The starting design is a nanobody aimed at an Asp23/Gls24 family envelope stress response protein from an Actinomycetes bacterium. It sits against a target helix and the loop leading into it, using framework residues as well as its three CDR loops. Every structure and every effect on binding described here comes from computation, with no experimental measurement behind it.

Target sequence: MSLVIANDRGSVTFAGDVLDAIAVRSAESVAGVKVRRRRSVDLADSRAKLSLEVARGDASLAEVGARVQLAVEDAFVAHLSRDVTVDIAIEELR

Starting nanobody: EVQLVESGGGVVQPGGSLRLSCVASRITFSLSLMAWYRQTPGNQRDWLATINKSSRAVYADSVKGRFTVSRDNAKNTVYLQMNSLRPEDTALYYCRDADGSYWGQGTLVTVSS

Backbone model:
Amino acid sequence: MSLVIANDRGSVTFAGDVLDAIAVRSAESVAGVKVRRRRSVDLADSRAKLSLEVARGDASLAEVGARVQLAVEDAFVAHLSRDVTVDIAIEELR
Amino acid sequence: EVQLVESGGGVVQPGGSLRLSCVASRITFSLSLMAWYRQTPGNQRDWLATINKSSRAVYADSVKGRFTVSRDNAKNTVYLQMNSLRPEDTALYYCRDADGSYWGQGTLVTVSS
């Protein structure tokens, strides 16, 4: 699914692979986090869904999830001026 | 080395308010993610809130609407404003540098019923 932003000069289109890359790269900027399988970003619902593998540590998993949500939200604001709801599933501890 | 010092704890009545502070001695504080936790006797530490470098925050459901985290990067300080306090909020509160494995020593909050 793509995002199209219209303006006075026409439109700018962000392909779904670009939206997925923004979400994955920003999520993986959080230490100990890998995105297991890319999940879709659905900007019609303003939602990104990510499945994570998380390294064990002394932070709670709730904190790790919150850090990922904030990193992804910041990336979408920075690149697209869009807020997204980020749903996290921590599916593996390593 | 990072050192985190919490302060502002004390004894308050139910329904009262407190503001906690956590001062960090870390050169890159403006780039740090900071978190608040609390711990009651016999229980694991509970995550409460996280604030990123842009002052965006996420809250645990148990405190959403009552607690507010904020930061002042010029003072290397993160704050926790606690309103509508309840006896079950009695705990040792400590901050954490989420990028490292550092914890403060905590500041005690007692809400007497």

Residues are numbered sequentially along each chain, without an antibody numbering scheme.

At the loop end of the site, binder R96 in CDR3 forms salt bridges with target D58 and E63, while framework Y37 hydrogen-bonds to target S60 and E63. Framework W47 rests on target A62, E63 and A66. Midway along the helix, target R67 meets binder L33 in CDR1, the backbone of A98 and the acid of D99. CDR2 covers the far end: V58 lies on target A66 and L70, N52 hydrogen-bonds to target D74, and R56 pairs with target E73 and D74.

## Trial 1: positions 50, 52 and 96

The binder changes from T to Y at position 50, N to I at 52 and R to F at 96. T50 grazes target E63, R67 and L70, N52 bonds to target D74, and R96 bridges target D58 and E63. Predicted affinity decreases, and the complex has no reliable pose. Placing hydrophobic groups where polar ones met target acids is a plausible cause.

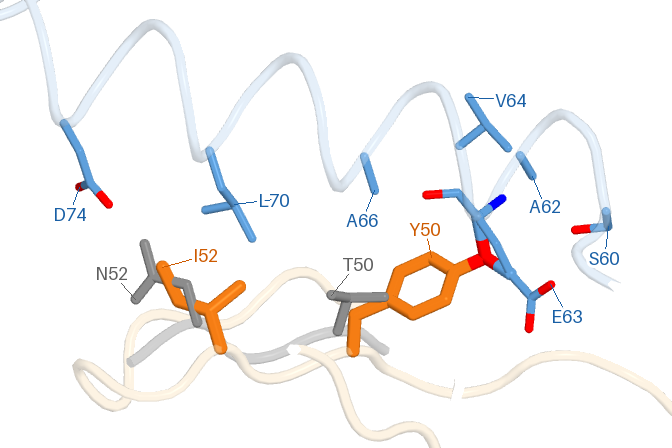
T to Y at 50 and N to I at 52 near target E63, L70 and D74, with old side chains gray, new ones orange and target residues blue. Dashes in these pictures mark polar contacts in a single prediction; some don't hold up in repeat predictions, and the text doesn't count them.

## Trial 2: positions 50, 98 and 101

The replacements are T to S at position 50, A to V at 98 and S to G at 101. T50 lies lightly against the helix, the A98 backbone bonds to target R67, and S101 brushes target D58. Predicted affinity decreases, leaving the binder's placement uncertain. Branched valine might crowd R67, but the effects cannot be separated.

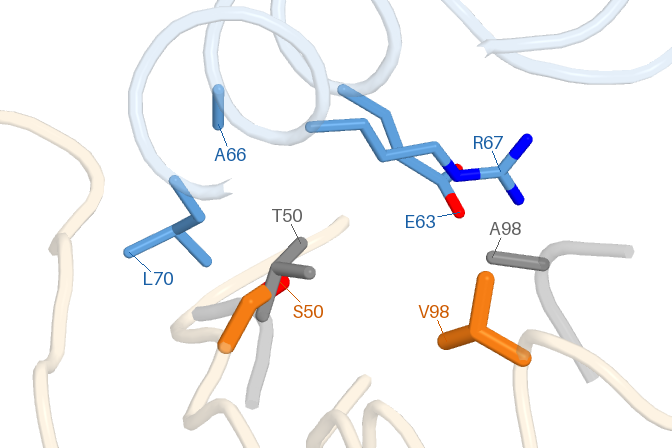
A to V at 98 and T to S at 50, with target E63, A66, R67 and L70.

## Trial 3: position 58

V to I at position 58 enlarges a binder side chain resting on target A66 and L70. The result is a decrease in predicted affinity, with no dependable pose. The known contacts do not explain why so conservative a replacement costs anything.

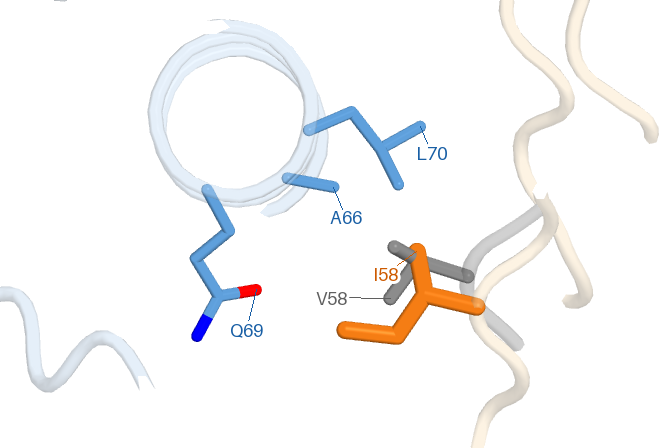
V to I at 58, with target A66, Q69 and L70.

## Trial 4: positions 33, 52 and 99

This trial combines L to Y at position 33, N to Y at 52 and D to R at 99. L33 lies against target R67, N52 bonds to target D74, and D99 pairs with R67. Predicted affinity decreases, and the docking is uncertain. Turning R67's acidic partner into another arginine could introduce repulsion, although either tyrosine may also contribute.

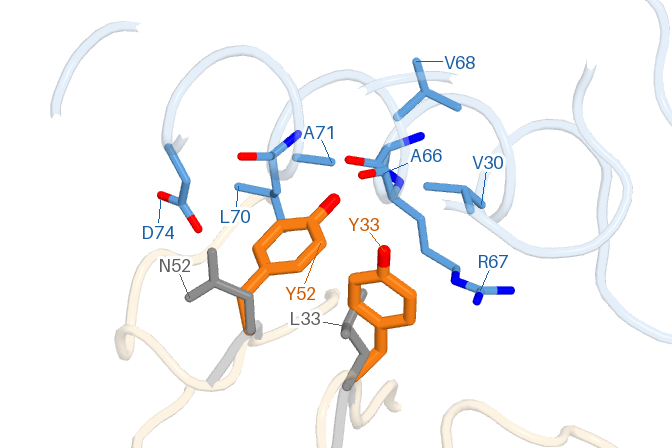
L to Y at 33 and N to Y at 52, overlaid on the earlier pose beside target R67, L70 and D74.

## Trial 5: positions 35, 50 and 99

Here the binder takes A to T at position 35, T to R at 50 and D to F at 99. A35 and T50 touch the helix lightly around target E63, and D99 pairs with target R67. Predicted affinity decreases without a clear pose emerging. Added bulk near the helix and removal of the acid are both possible reasons.

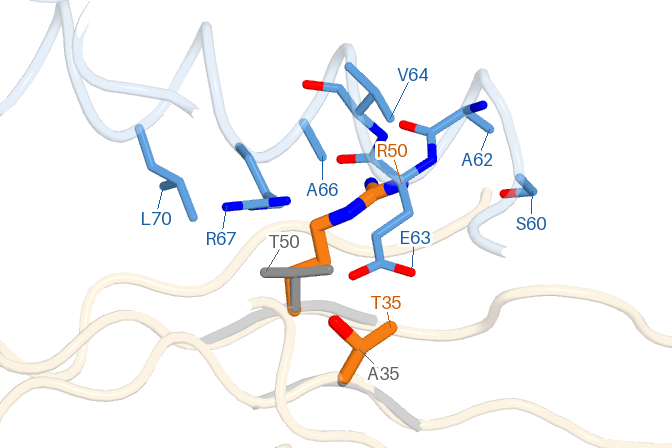
T to R at 50 and A to T at 35, overlaid on the earlier pose beside target E63, A66, R67 and L70.

## Trial 6: position 53

K to Y at position 53 replaces a binder residue with no persistent target contact. Predicted affinity is essentially unchanged, and the starting design remains the running best. The tyrosine also finds no steady partner, which probably explains the indifference.

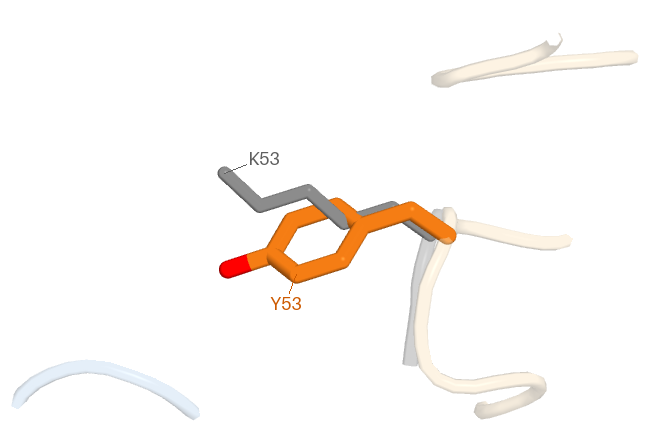
K to Y at 53, with no target residue near enough to draw.

## Trial 7: position 96

R to K at position 96 alters the side chain that bridges target D58 and E63 and rests on target A59. Predicted affinity holds about level, and the replacement is not kept. Lysine retains the D58 bridge and A59 contact but misses E63, and binder D99 loses its bridge to target R67. A positive charge near these acids may matter more than the exact pairing.

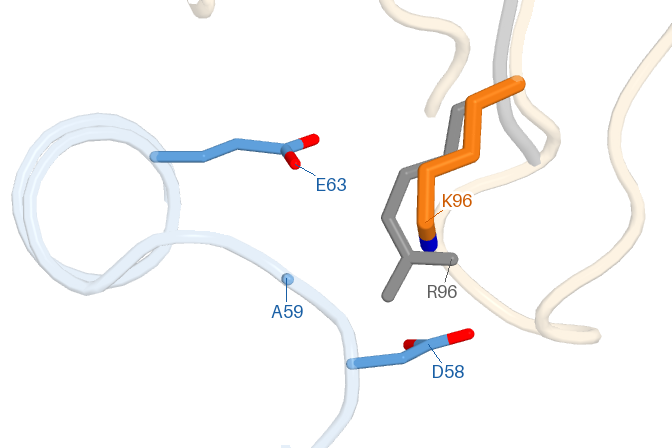
R to K at 96, with target D58, A59 and E63.

## Trial 8: position 33

L to F at position 33 puts a ring in place of the leucine lying against target R67. Predicted affinity increases greatly, making this the running best. Phenylalanine covers target L70 as well as R67. The gain comes even though binder D99 loses its salt bridge and binder R96 sits close to the like-charged R67. A broad, flat ring probably suits the surface formed by the arginine's long side chain and the neighboring leucine.

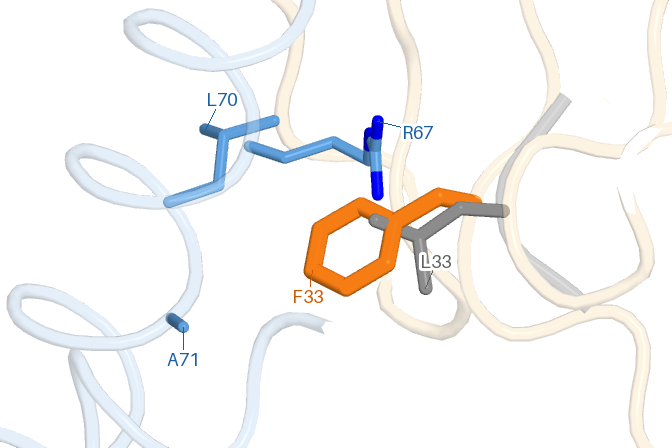
L to F at 33, with target R67, L70 and A71.

## Trial 9: positions 50 and 101

On the F33 design come T to H at position 50 and S to N at 101. T50 skims target E63, A66, R67 and L70, while S101 only grazes target D58. Predicted affinity decreases sharply, and the pose becomes unreliable. Light contact need not mean spare room, and histidine may be too large here, though the asparagine could share the blame.

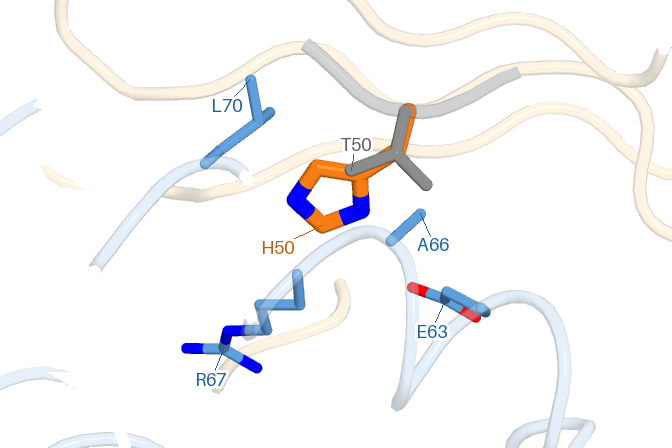
T to H at 50, with target E63, A66, R67 and L70.

## Trial 10: positions 50 and 56

T to W at position 50 is paired with R to T at 56. T50 faces the middle of the helix, and R56 lies on target L70 while bridging target E73 and D74. A large decrease in predicted affinity follows, with no settled pose. Tryptophan may crowd the helix, and threonine cannot replace the arginine's charge.

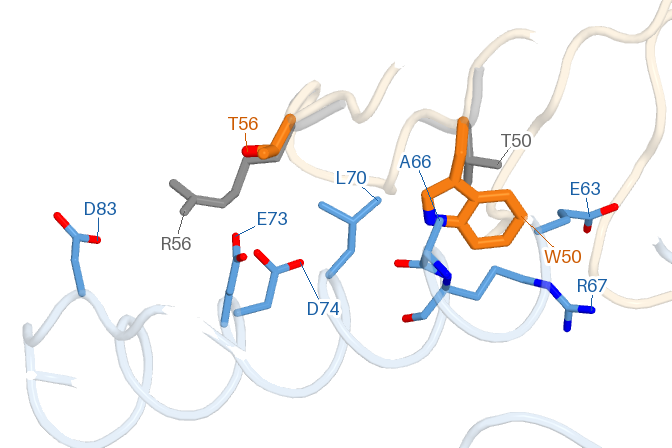
T to W at 50 and R to T at 56, overlaid on the earlier pose beside target L70, E73 and D74.

## Trial 11: position 96

R to I at position 96 removes the charge that pairs with target D58 and E63 and lies near target R67. Predicted affinity decreases. Isoleucine makes no lasting target contact, and binder W103 loses a hydrogen bond to D58. Attraction to the acids apparently outweighs any repulsion from R67.

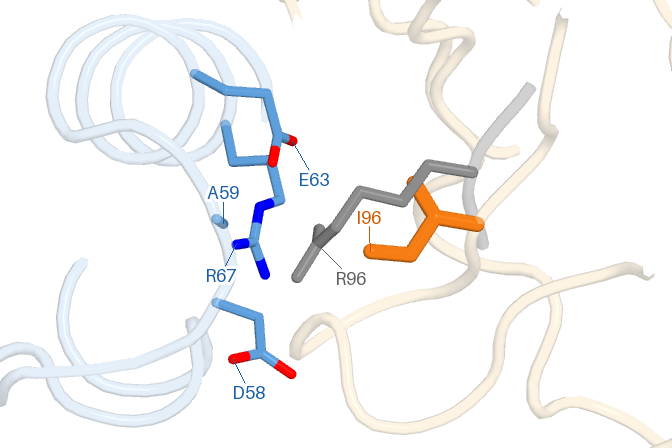
R to I at 96, with target D58, A59, E63 and R67.

## Trial 12: position 35

A to L at position 35 enlarges a residue that sits against target E63 in the running best. Predicted affinity decreases steeply, and no trustworthy pose is found. There is probably too little room for leucine, which could also push E63 away from its polar partners.

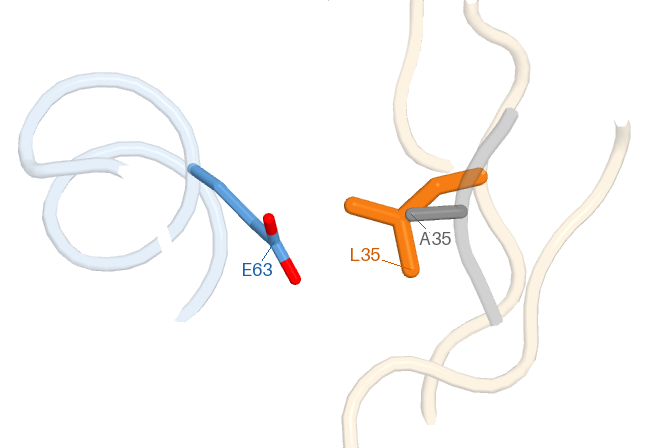
A to L at 35, with target E63.

## Trial 13: position 54

S to Y at position 54 replaces a serine in only marginal contact with target D74. Predicted affinity stays about the same, so the serine is retained. The ring does lie against D74, but covering a charged group at the edge of the site seems to add little.

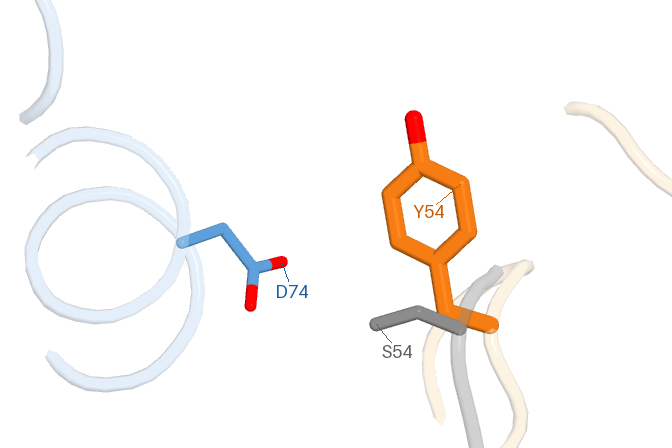
S to Y at 54, with target D74.

## Trial 14: position 96

R to N at position 96 puts a short, neutral amide in place of the partner of target D58 and E63. Predicted affinity decreases by a large margin, and the binder's position is uncertain. Taken with the lysine and isoleucine trials, this suggests a need for a long, positive side chain that polarity alone cannot meet.

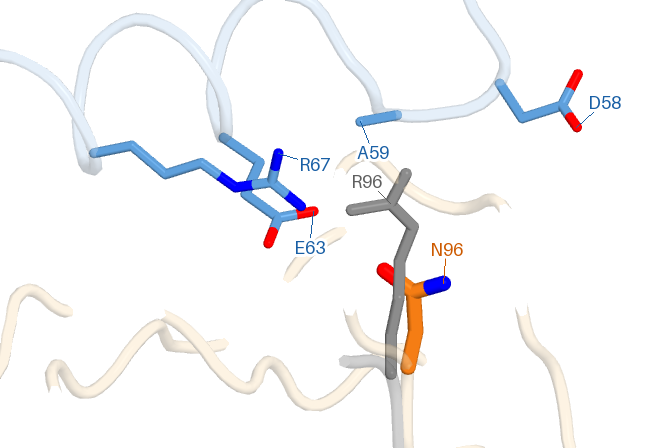
R to N at 96, with target D58, A59, E63 and R67.

## Trial 15: positions 33, 58 and 98

The replacements are F to R at position 33, V to I at 58 and A to G at 98. F33 covers target R67 and L70, V58 rests on target A66 and L70, and A98 lies against R67. Predicted affinity decreases heavily, with no convincing pose. Exchanging the ring for a positive charge beside R67 is a likely cause, though it is not isolated.

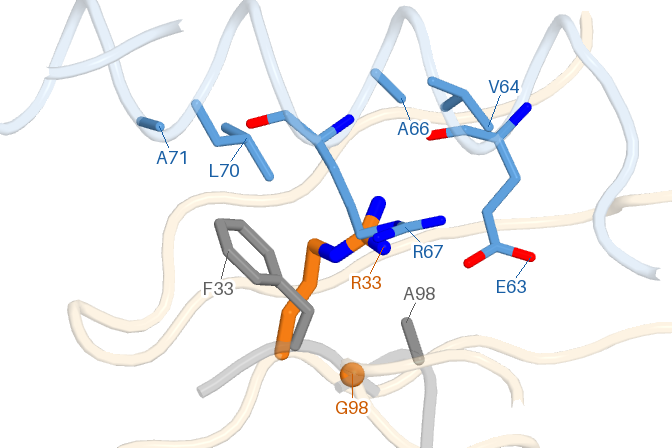
F to R at 33 and A to G at 98, overlaid on the earlier pose beside target E63, R67 and L70.

## Trial 16: positions 33, 52 and 58

This trial makes F to Y at position 33, N to S at 52 and V to I at 58. All of the old residues touch target L70. F33 also covers target R67, N52 bonds to target D74, and V58 meets target A66. Predicted affinity increases, and the combination becomes the running best.

Y33 keeps the ring contacts, reaches target A71 and hydrogen-bonds to D74. S52 preserves the asparagine's contacts, and I58 extends to target Q69. Binder T50 settles onto L70 and binder S54 bonds to D74. Meanwhile, binder R56 trades D74 for target D83, and R96 loses its bridge to target D58 but is no longer close to R67.

Fuller coverage of L70 and new hydrogen bonds to D74 may explain the gain, but no single replacement can be credited. Isoleucine at 58 lowers predicted affinity by itself in trial 3, so its value may depend on its neighbors.

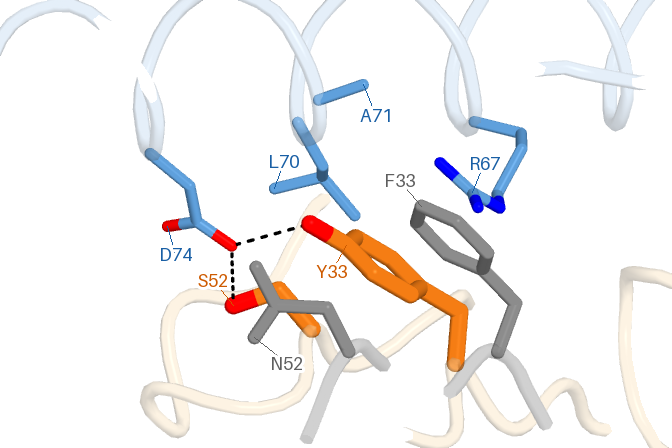
F to Y at 33 and N to S at 52, with target R67, L70, A71 and D74.

## Trial 17: positions 33, 99 and 101

Next come Y to N at position 33, D to N at 99 and S to T at 101. Y33 spans target R67, L70, A71 and D74, D99 again bridges R67 in the running best, and S101 brushes target D58. There is a large decrease in predicted affinity, and the pose is unresolved. Losing both the ring and the acid probably leaves R67 poorly matched.

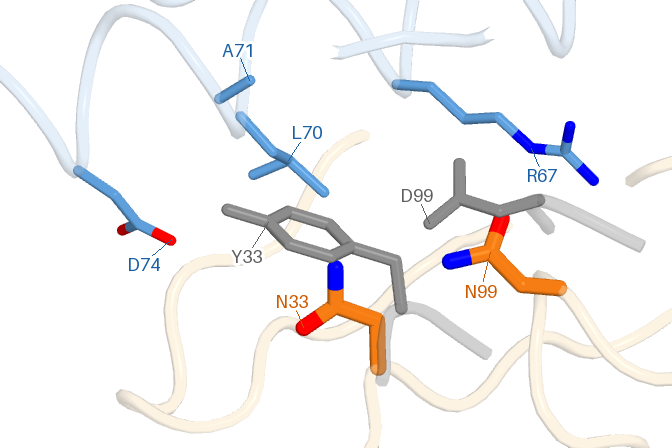
Y to N at 33 and D to N at 99, with target R67, L70, A71 and D74.

## Trial 18: positions 53 and 98

K to Y at position 53 accompanies A to S at 98. In the running best, K53 grazes target D74, and A98 lightly touches target E63 and R67. Predicted affinity increases, and both replacements are carried forward. Y53 rests on D74, while S98 hydrogen-bonds to E63 and lies against R67. A small hydroxyl-bearing side chain plausibly suits this polar spot. The tyrosine makes little difference in trial 6, but it now touches the target, so either replacement may contribute.

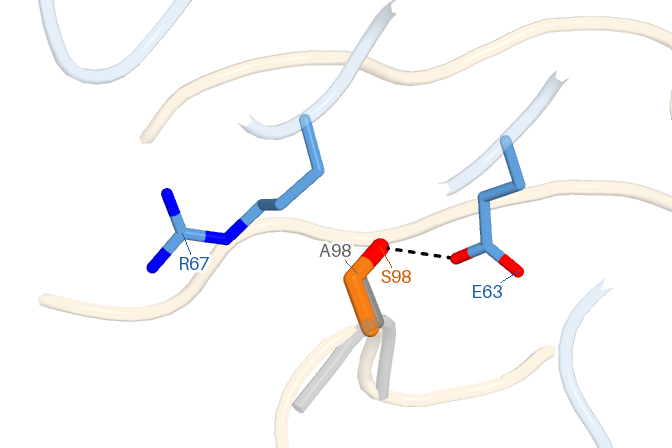
A to S at 98, with target E63 and R67.

## Trial 19: positions 33, 52 and 53

Y to L at position 33, S to N at 52 and Y to K at 53 restore the starting residues there. Y33 covers target R67 and L70 and bonds to target D74, S52 touches L70, and Y53 rests on D74. Predicted affinity decreases greatly, no reliable pose remains, and the reversions are discarded. Loss of the ring at 33 is a reasonable suspect given trial 8, although the other changes may add to it.

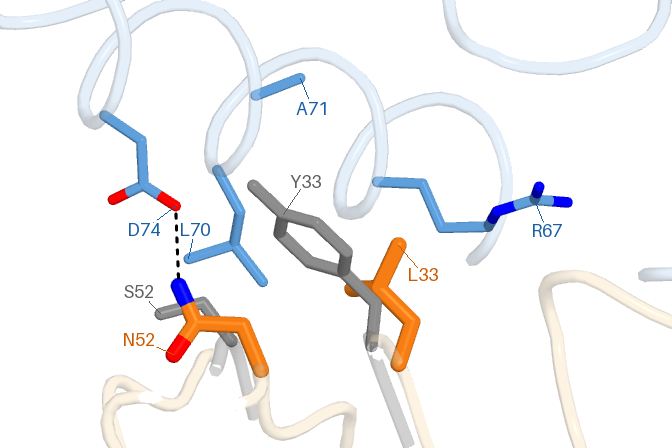
Y to L at 33 and S to N at 52, with target R67, L70, A71 and D74.

## The resulting design

The best design overall comes from trial 18. It differs from the start by L to Y at position 33, N to S at 52, K to Y at 53, V to I at 58 and A to S at 98. Its predicted affinity is far higher than the starting design's, and its interface is modelled with confidence.

Final nanobody: EVQLVESGGGVVQPGGSLRLSCVASRITFSLSYMAWYRQTPGNQRDWLATISYSSRAIYADSVKGRFTVSRDNAKNTVYLQMNSLRPEDTALYYCRDSDGSYWGQGTLVTVSS

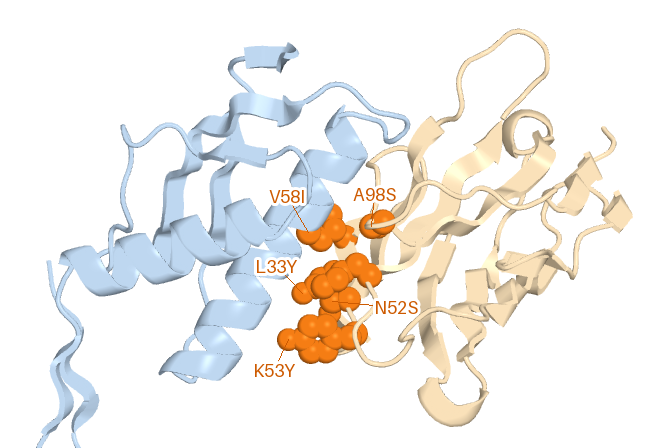
The whole final complex, with the target pale blue, the binder pale orange and side chains that differ from the start shown as orange spheres.

## What this target wants

The predictions favor a binder that covers the middle of the helix and supplies polar partners to the acids on either side. The clearest gain comes from an aromatic ring at binder position 33, over target R67 and L70, and tyrosine there also reaches target D74. Binder W47, T50, S52 and I58 extend the coverage from target A62 to L70, though S52 and I58 are supported only in combination with Y33.

Around target E63, the favored arrangement is a long, positive side chain at binder position 96, hydroxyls from Y37 and S98, and a small alanine at 35. At the far end, binder R56 pairs with target E73, while Y53 and S54 meet D74. Binder D99 complements target R67, although that bridge comes and goes and is never tested alone.

The predictions argue against neutral residues at 96 and bulk at 35. Less certainly, since the evidence comes from combined replacements, they also disfavor giving up the ring at 33, placing new positive charge beside target R67, and replacing T50 with either a larger or a smaller residue.